Client: The target is N-alpha-acetyltransferase 40 from Yarrowia, possibly a single domain of it.
Target sequence: MKISPEPYTADLYKLVRKNMKGMYEGSGMGWNRVDKIDEMEDEELAYHVARENGEMLGFVSFMHTVEDDVEVVYLYELQVAKGRQGHGVGKELMRVVIDEARACGRPIMLTVFLMNERAIGFYRRYGFERVGRGPQEGKRVRGWMQMRRDTRSD
Starting minibinder sequence: ESLVERVFKKLVNKIRRFLLSQGMYLQRVDGSDDRFFADYDDGRLEIVIDRDEEEIRLTIVIDREDEDLERIRAKIEELADEILAELRR

Predicted structure:
């Protein structure tokens, strides 16, 4: 497996849609193709793709930005192709983000759906903790939270 | 893709991330290219981001006095000023 920087392509969108559309709909955000593609085409996003024999195993995307007046590495997507989960692809993709954050001395921040228990567990294992204010519950239990990892004590 | 369109996408994405941090979700008005909203308890934040070939204009409307919505509007305007500076040459 080799992880390399690559430009955005429609194959990355397709993987996000396959893995995440159900959770967007279940959270009450809904799924809008145009808005998601516009989001993924933000020129400030860096993409790193894991491949084996030309096949995409997964990818990670992040940007350097300011959140709550703090300079952070914002982890936008970390996606592993179904059937490749549990083979260390997610670990190696996370290592890319952690190395990026260590190089600049910035924490890592992300947003995750509360219903995505697998992702939350994964992030906690890598030192992410819930931060900030969560959404208020409405008539339907939907929501997300933000998590942050401090890289200065590495 | 034009500079205005790239900056527009960045602005929308930045507003979306900020509103997520506030427990809100930015939604597009159906069929609109430039009208958005986000609900907050009994209040609503309406956001219009007009653009042409050279500039982007942001309008934020709050239907009633609400200290939290006014704070959120002010922060969005601050974030927008930073991003829209990219349009200056």
């Amino acid at each position: 497996m080799k992880i390399s920087p690559e430009p955005y392509t429609a194959d990355l969108y397709k993987l996000v849609r396959k893995n995440m559309k159900g959770m967007y709909e279940g959270s009450g955000m809904g799924w809008n193709r145009v808005d998601k593609i516009d989001e993924m085409e933000d020129e400030e996003l860096a993409y790193h793709v894991a491949r084996e024999n030309g096949e995409m195993l997964g990818f990670v995307s992040f940007m350097h930005t300011v959140e709550d007046d703090v300079e952070v590495v914002y982890l936008y997507e970390l996606q592993v192709a179904k059937g490749r989960q549990g083979h260390g692809v997610g670990k190696e993709l996370m290592r890319v983000v952690i190395d990026e954050a260590r190089a600049c001395g910035r924490p890592i921040m992300l947003t995750v759906f509360l219903m995505n228990e697998r992702a939350i567990g994964f992030y906690r294992r890598y030192g992410f903790e819930r931060v900030g204010r969560g959404p208020q519950e409405g008539k339907r239990v939907r929501g997300w939270m933000q998590m942050r990892r401090d890289t200065r004590s590495d | 893709e034009s500079l205005v369109e790239r900056v527009f996408k960045k602005l929308v994405n930045k507003i979306r991330r900020f509103l997520l941090s506030q427990g809100m979700y930015l939604q597009r008005v159906d069929g609109s290219d430039d009208r958005f909203f986000a609900d907050y308890d009994d209040g609503r934040l309406e956001i219009v981001i007009d653009r042409d070939e050279e500039e982007i204009r942001l309008t934020i409307v709050i239907d009633r006095e609400d200290e939290d919505l006014e704070r959120i509007r002010a922060k969005i305007e601050e974030l927008a000023d930073e991003i829209l500076a990219e349009l200056r040459r």
All the binding effects discussed here are computed predictions, not measurements. The first candidate carries K9->E, in the binder's helix 1. How does it fare?

Consultant: It ranks far worse than the starting design, which stays the current lead. The binder's K9 packs on the target's D38 and forms salt bridges with D38 and E41. E9 loses both and puts a negative charge near D38. Repulsion from this acidic patch probably explains the drop.

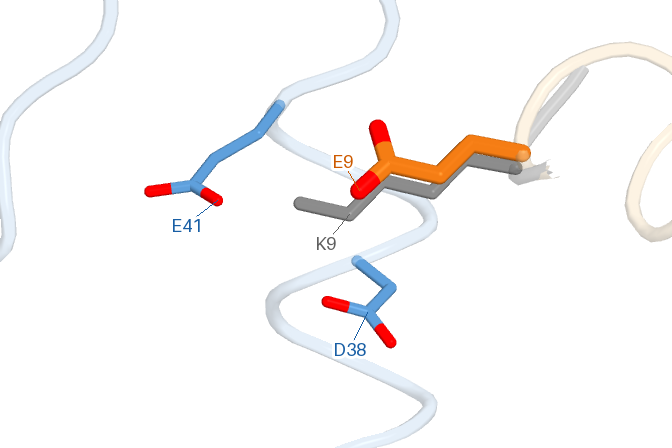
K9->E in close-up, with the old side chain gray, the new one orange, and the target's D38 and E41 blue. Dashes in these pictures mark polar contacts in a single prediction; the text goes by what most predictions agree on, which may be fewer bonds.

Client: Next is K14->R, further along helix 1. What does swapping one positive residue for another do?

Consultant: This candidate ranks better and becomes the current lead. K14 hydrogen-bonds to the target's T65 and to the backbone of V66, and pairs with E67. R14 keeps only the V66 bond, while the binder's R17 picks up contacts with T65 and V66 and N13 moves its hydrogen bond from D42 to the backbone of D38. The contacts are a trade, so they don't fully explain the gain.

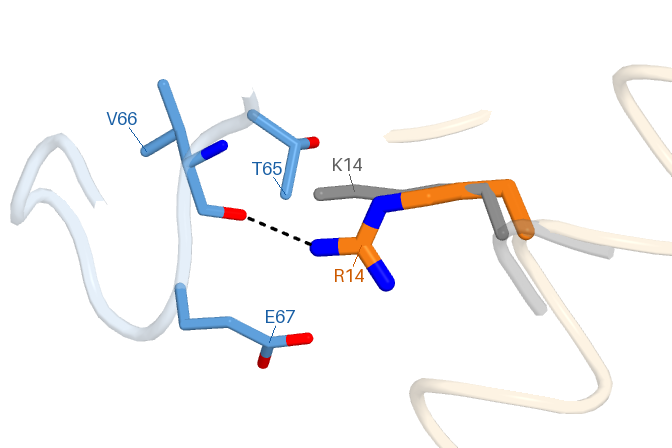
K14->R in close-up, with the target's T65, V66 and E67.

Client: What about R28->Q, in the loop after helix 1?

Consultant: Far worse, so the current lead stays. R28 makes a salt bridge with the target's D35, whereas Q28 only grazes it. Glutamine is polar but uncharged, and losing that charge pairing is the likely cause. The binder's K9 regains its salt bridge with E41, which evidently doesn't compensate.

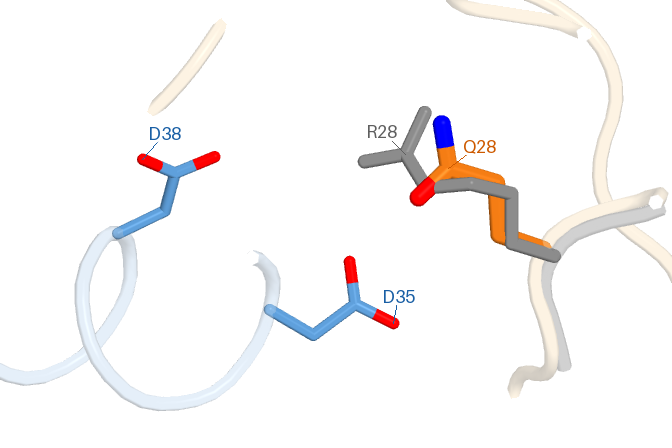
R28->Q in close-up, with the target's D35 and D38.

Client: The next candidate combines R14->I and R17->F in helix 1 with R28->P in the loop. Does it hold up?

Consultant: No, it is predicted to bind far worse, and the lead is unchanged. In the lead, R14 bonds to the backbone of the target's V66, R17 reaches T65, V66, E67, Y74 and Y76, and R28 pairs with D35. The model finds no placement it can trust for the new version, so its contacts can't be read. Removing three positive charges facing an acidic surface probably hurts, but the shares can't be separated.

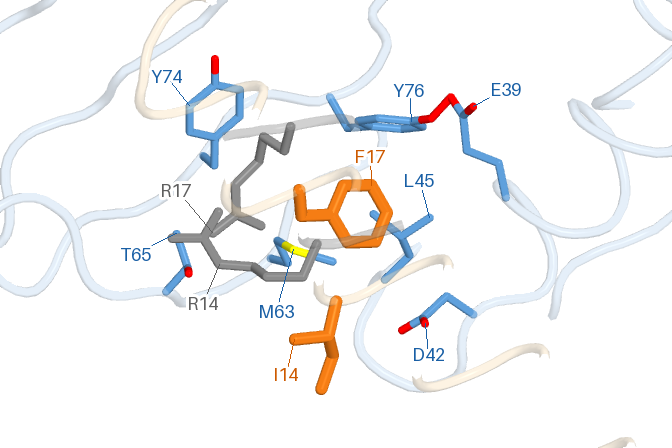
R14->I and R17->F in close-up, with target residues including D42, T65, Y74 and Y76.

Client: And R6->L, N13->G and R17->K together, all in helix 1?

Consultant: This one also ranks far worse and is dropped. R6 loses its salt bridge with the target's E43, and N13 its hydrogen bond to the backbone of D38 and its packing on E39. K17 gives up the strand contacts of R17, pairing with D42 and E44 instead and packing on M63. The binder shifts, and K9 loses D38. Fewer well-placed polar contacts may be the reason, though no single mutation can be blamed.

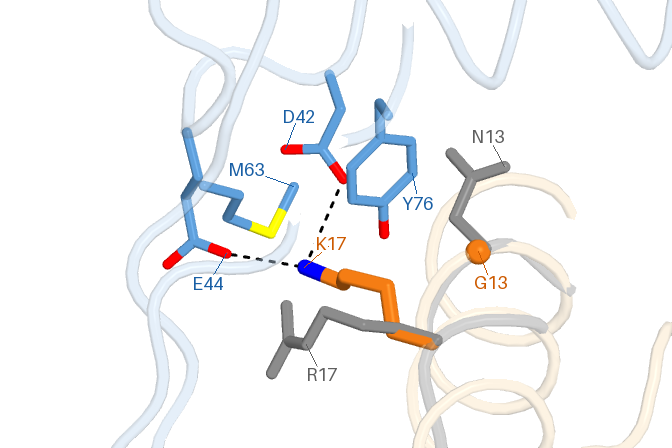
R17->K and N13->G in close-up, the old binder laid onto the new pose, with the target's D42, E44, M63 and Y76.

Client: Suppose R17->A and L20->Y in helix 1 are joined by K75->R in helix 2?

Consultant: That candidate ranks worse, and the current lead stands. A17 keeps none of R17's polar contacts and merely packs on the target's M63. L20 packs on M29 and W144; Y20 turns to Y74 and Y76 instead. K75 only grazes D69, and R75 doesn't hold even that. The pose moves too. Alanine is too small and uncharged to replace arginine, a plausible part of the loss, but the three mutations aren't separated.

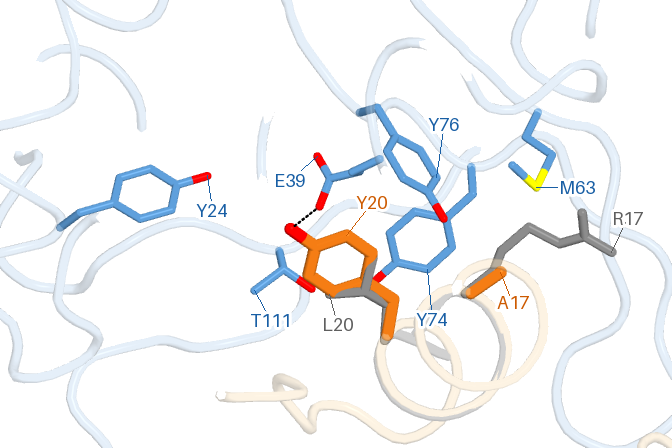
R17->A and L20->Y in close-up, the old binder laid onto the new pose, with target residues including M63, Y74 and Y76.

Client: D39->P sits in the binder's strand 1. Does it matter there?

Consultant: Yes: the candidate ranks better and is the new current lead. Neither D39 nor P39 has a steady contact with the target, so any benefit is indirect. Elsewhere, K9 pairs with the target's E41 again, and N13 bonds to D42 and packs on Y76, giving up D38 and E39. Why a proline in this strand would help isn't clear from the contacts.

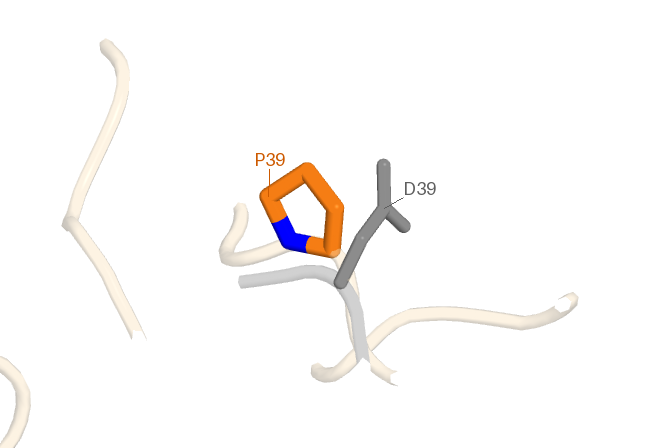
D39->P in close-up, with no target residue near enough to be drawn.

Client: Now K75->L alone, in helix 2.

Consultant: It is predicted to bind worse, so the lead stays put. K75 lies at the edge, only brushing the target's D69, and L75 has no lasting contact. The binder's M24 gains packing on R140. Losing a positive charge near an aspartate may account for the result, although the contact was weak to begin with.

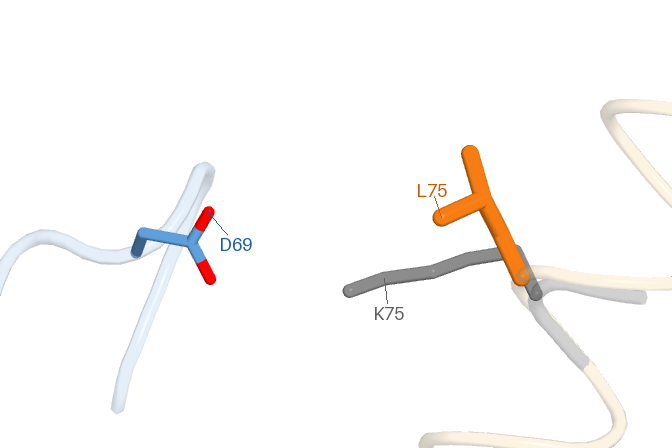
K75->L in close-up, with the target's D69.

Client: Then D68->E, also in helix 2?

Consultant: Essentially level with the current lead, which is kept. Both D68 and E68 form a salt bridge with the target's R140. The charge is the same and the side chain only slightly longer, which fits the lack of change.

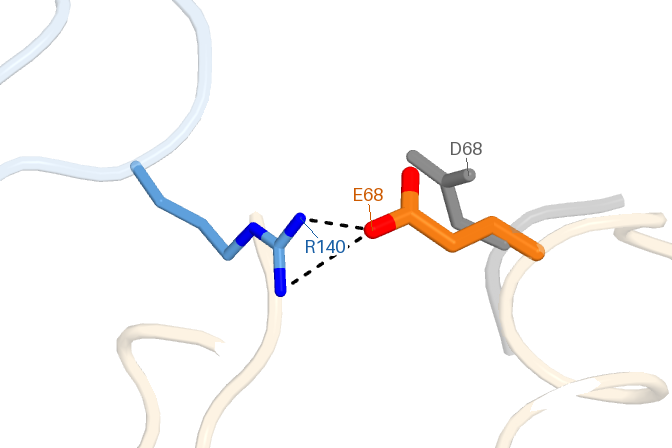
D68->E in close-up, with the target's R140.

Client: The same D68->E returns, now with Y40->L in strand 1 and E53->R in a loop. Any different?

Consultant: The trio ranks better and becomes the current lead. Y40 packs on the target's R140, but L40 doesn't; residue 53 has no steady contact either way; and E68 no longer holds R140. The binder's Q27 gains a hydrogen bond to the backbone of M29. Since D68->E made no difference alone, the gain seems to need Y40->L, E53->R or the combination. The contacts don't say which.

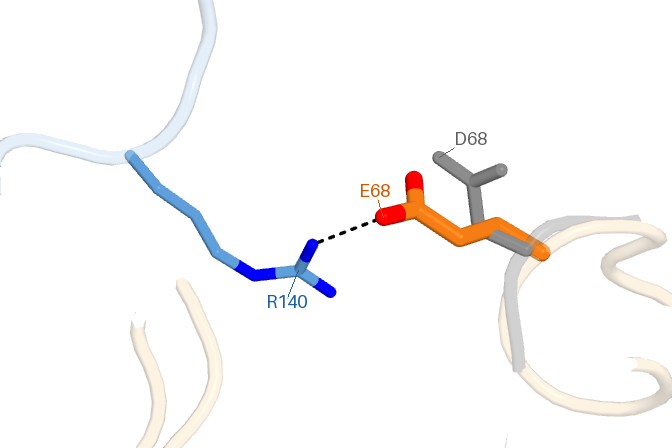
D68->E in close-up, as part of the triple mutation, with the target's R140.

Client: What happens with N13->L in helix 1?

Consultant: It ranks far worse, leaving the lead in place. N13 hydrogen-bonds to the target's D42 and packs on Y76. L13 packs on E39 and D42, and the pose shifts, costing K9 its salt bridge with E41. A greasy side chain can't satisfy acidic neighbors as asparagine can, which probably explains much of the fall.

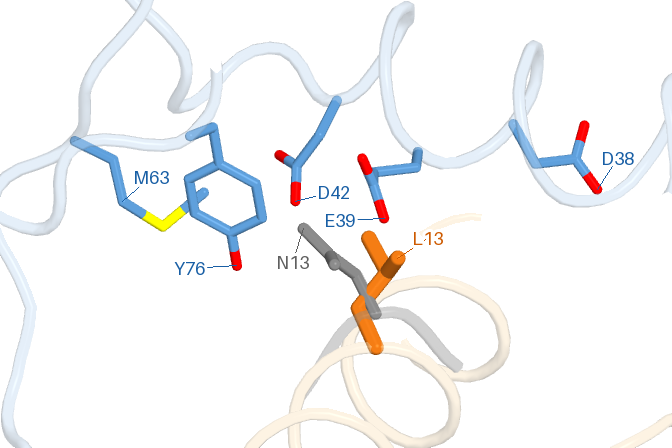
N13->L in close-up, with target residues including E39, D42 and Y76.

Client: Back to position 9 in helix 1, this time with K9->H.

Consultant: This candidate ranks worse and isn't adopted. K9 packs on the target's D38 and pairs with E41; H9 makes only slight contact with D38 and D42. Histidine is shorter and usually carries less positive charge than lysine, a likely handicap beside these acids.

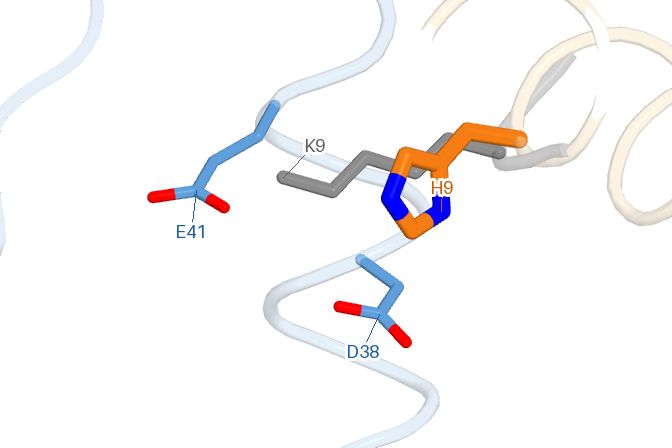
K9->H in close-up, with the target's D38 and E41.

Client: G23->Q, in the loop after helix 1, offers a larger side chain. Does that help?

Consultant: There's no real change in rank, and the current lead remains. G23 lightly touches the target's R142 and W144. Q23 packs on R142 and makes a hydrogen bond to it through its own backbone. These additions bring no predicted benefit, and the contacts don't show why.

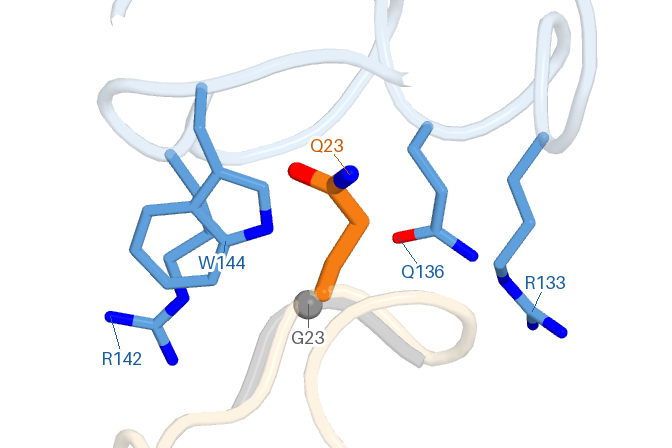
G23->Q in close-up, with target residues including R142 and W144.

Client: One residue along, M24->F?

Consultant: Worse, so M24 is retained. Both side chains make only marginal contact with the target's W144. An added aromatic ring near a tryptophan might look appealing, but F24 gains no firm packing. The contacts leave the drop unexplained.

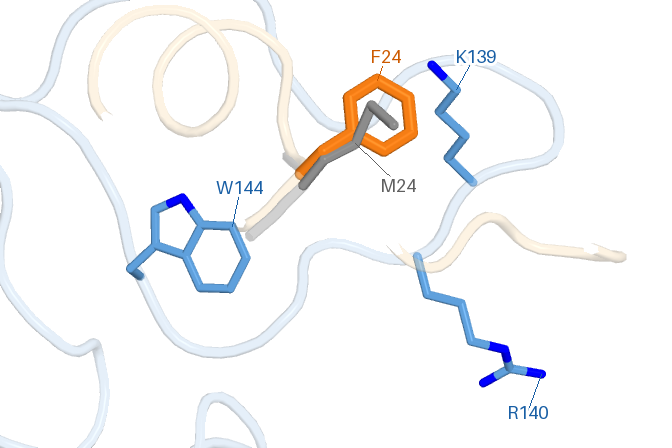
M24->F in close-up, with the target's K139, R140 and W144.

Client: And R16->K, in helix 1?

Consultant: It ranks about the same, and the lead is unchanged. Either residue forms a salt bridge with the target's E39. Positive charge appears to be what counts here, and both supply it.

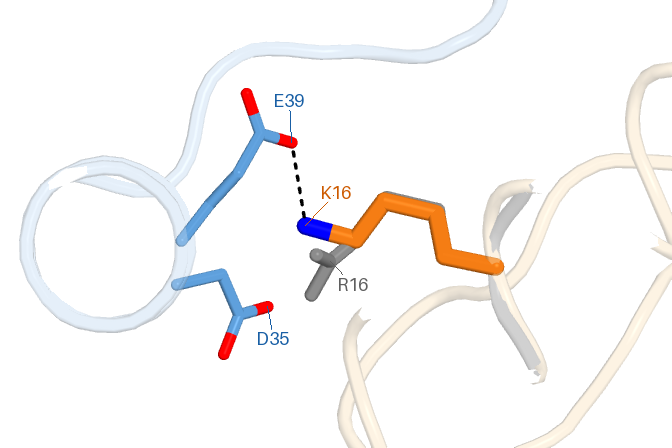
R16->K in close-up, with the target's D35 and E39.

Client: How about E68->Q in helix 2, which removes a negative charge?

Consultant: It makes no appreciable difference, and the lead stays as it is. Neither E68 nor Q68 has a steady contact with the target, so a neutral result is unsurprising.

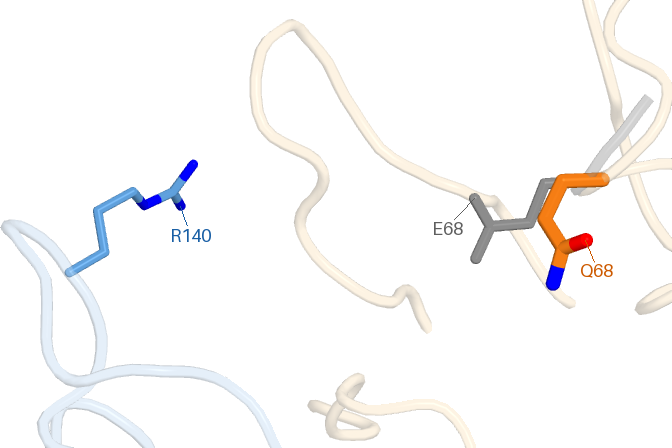
E68->Q in close-up, with the target's R140.

Client: The next candidate has Q27->S and D41->G in loops and L58->V in strand 3.

Consultant: It is predicted to bind far worse and is rejected. S27 loses Q27's hydrogen bond to the backbone of the target's M29, G41 loses a slight touch on R140, and residue 58 has no steady contact before or after. The binder's R6 also loses its salt bridge with E43. Serine is probably too short to replace glutamine, but the three effects can't be told apart.

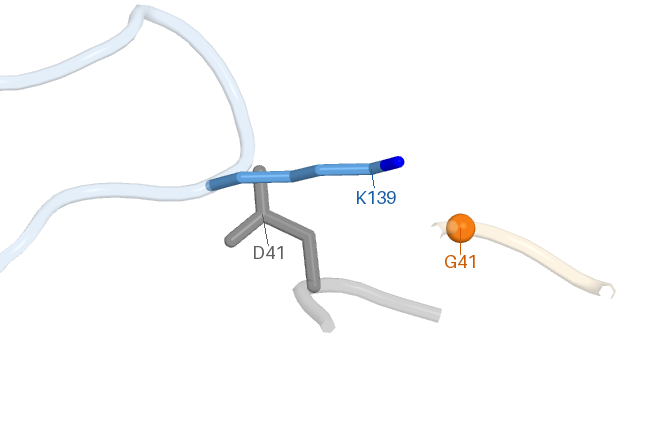
D41->G in close-up, the old binder laid onto the new pose, with the target's K139.

Client: Which design is the overall best, then?

Consultant: The lead set by the Y40->L, E53->R and D68->E trio. It also carries K14->R and D39->P, and it ranks far better than the start.
Final binder sequence: ESLVERVFKKLVNRIRRFLLSQGMYLQRVDGSDDRFFAPLDDGRLEIVIDRDREEIRLTIVIDREDEELERIRAKIEELADEILAELRR

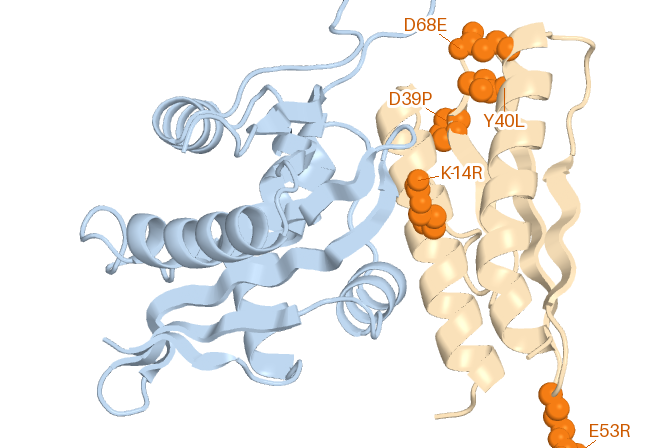
The whole final complex, with the target pale blue, the binder pale orange, and side chains that differ from the start shown as orange spheres.

Client: What does this target want from a binder?

Consultant: The predictions favor a positively charged helix 1 against the target's acidic stretch from D35 to E44. Position 9 wants lysine: glutamate ranks far worse and histidine worse. Position 16 accepts arginine or lysine. R6 and K10 pair with E43 and E44, but R6 was replaced only within a group and K10 never.

Position 13 favors a small polar asparagine over leucine. At position 14 arginine beats lysine. R17 bridges T65, V66, E67 and Y76; phenylalanine, lysine and alanine all appeared in losing candidates, though always alongside other mutations. In the loop, R28 should keep its charge for D35 and D38, since glutamine alone ranks far worse. Q27's bond to M29 looks worth keeping, with less certainty.

L20 packs on M29 and W144, but its one replacement came in a group. M24 is better left alone, as is K75, although its contact is weak. Position 68 is tolerant, and G23->Q shows that extra contacts needn't improve rank. Avoid negative or greasy side chains facing the acidic patch. Changes away from the interface, such as D39->P, can still matter, for reasons the contacts don't reveal.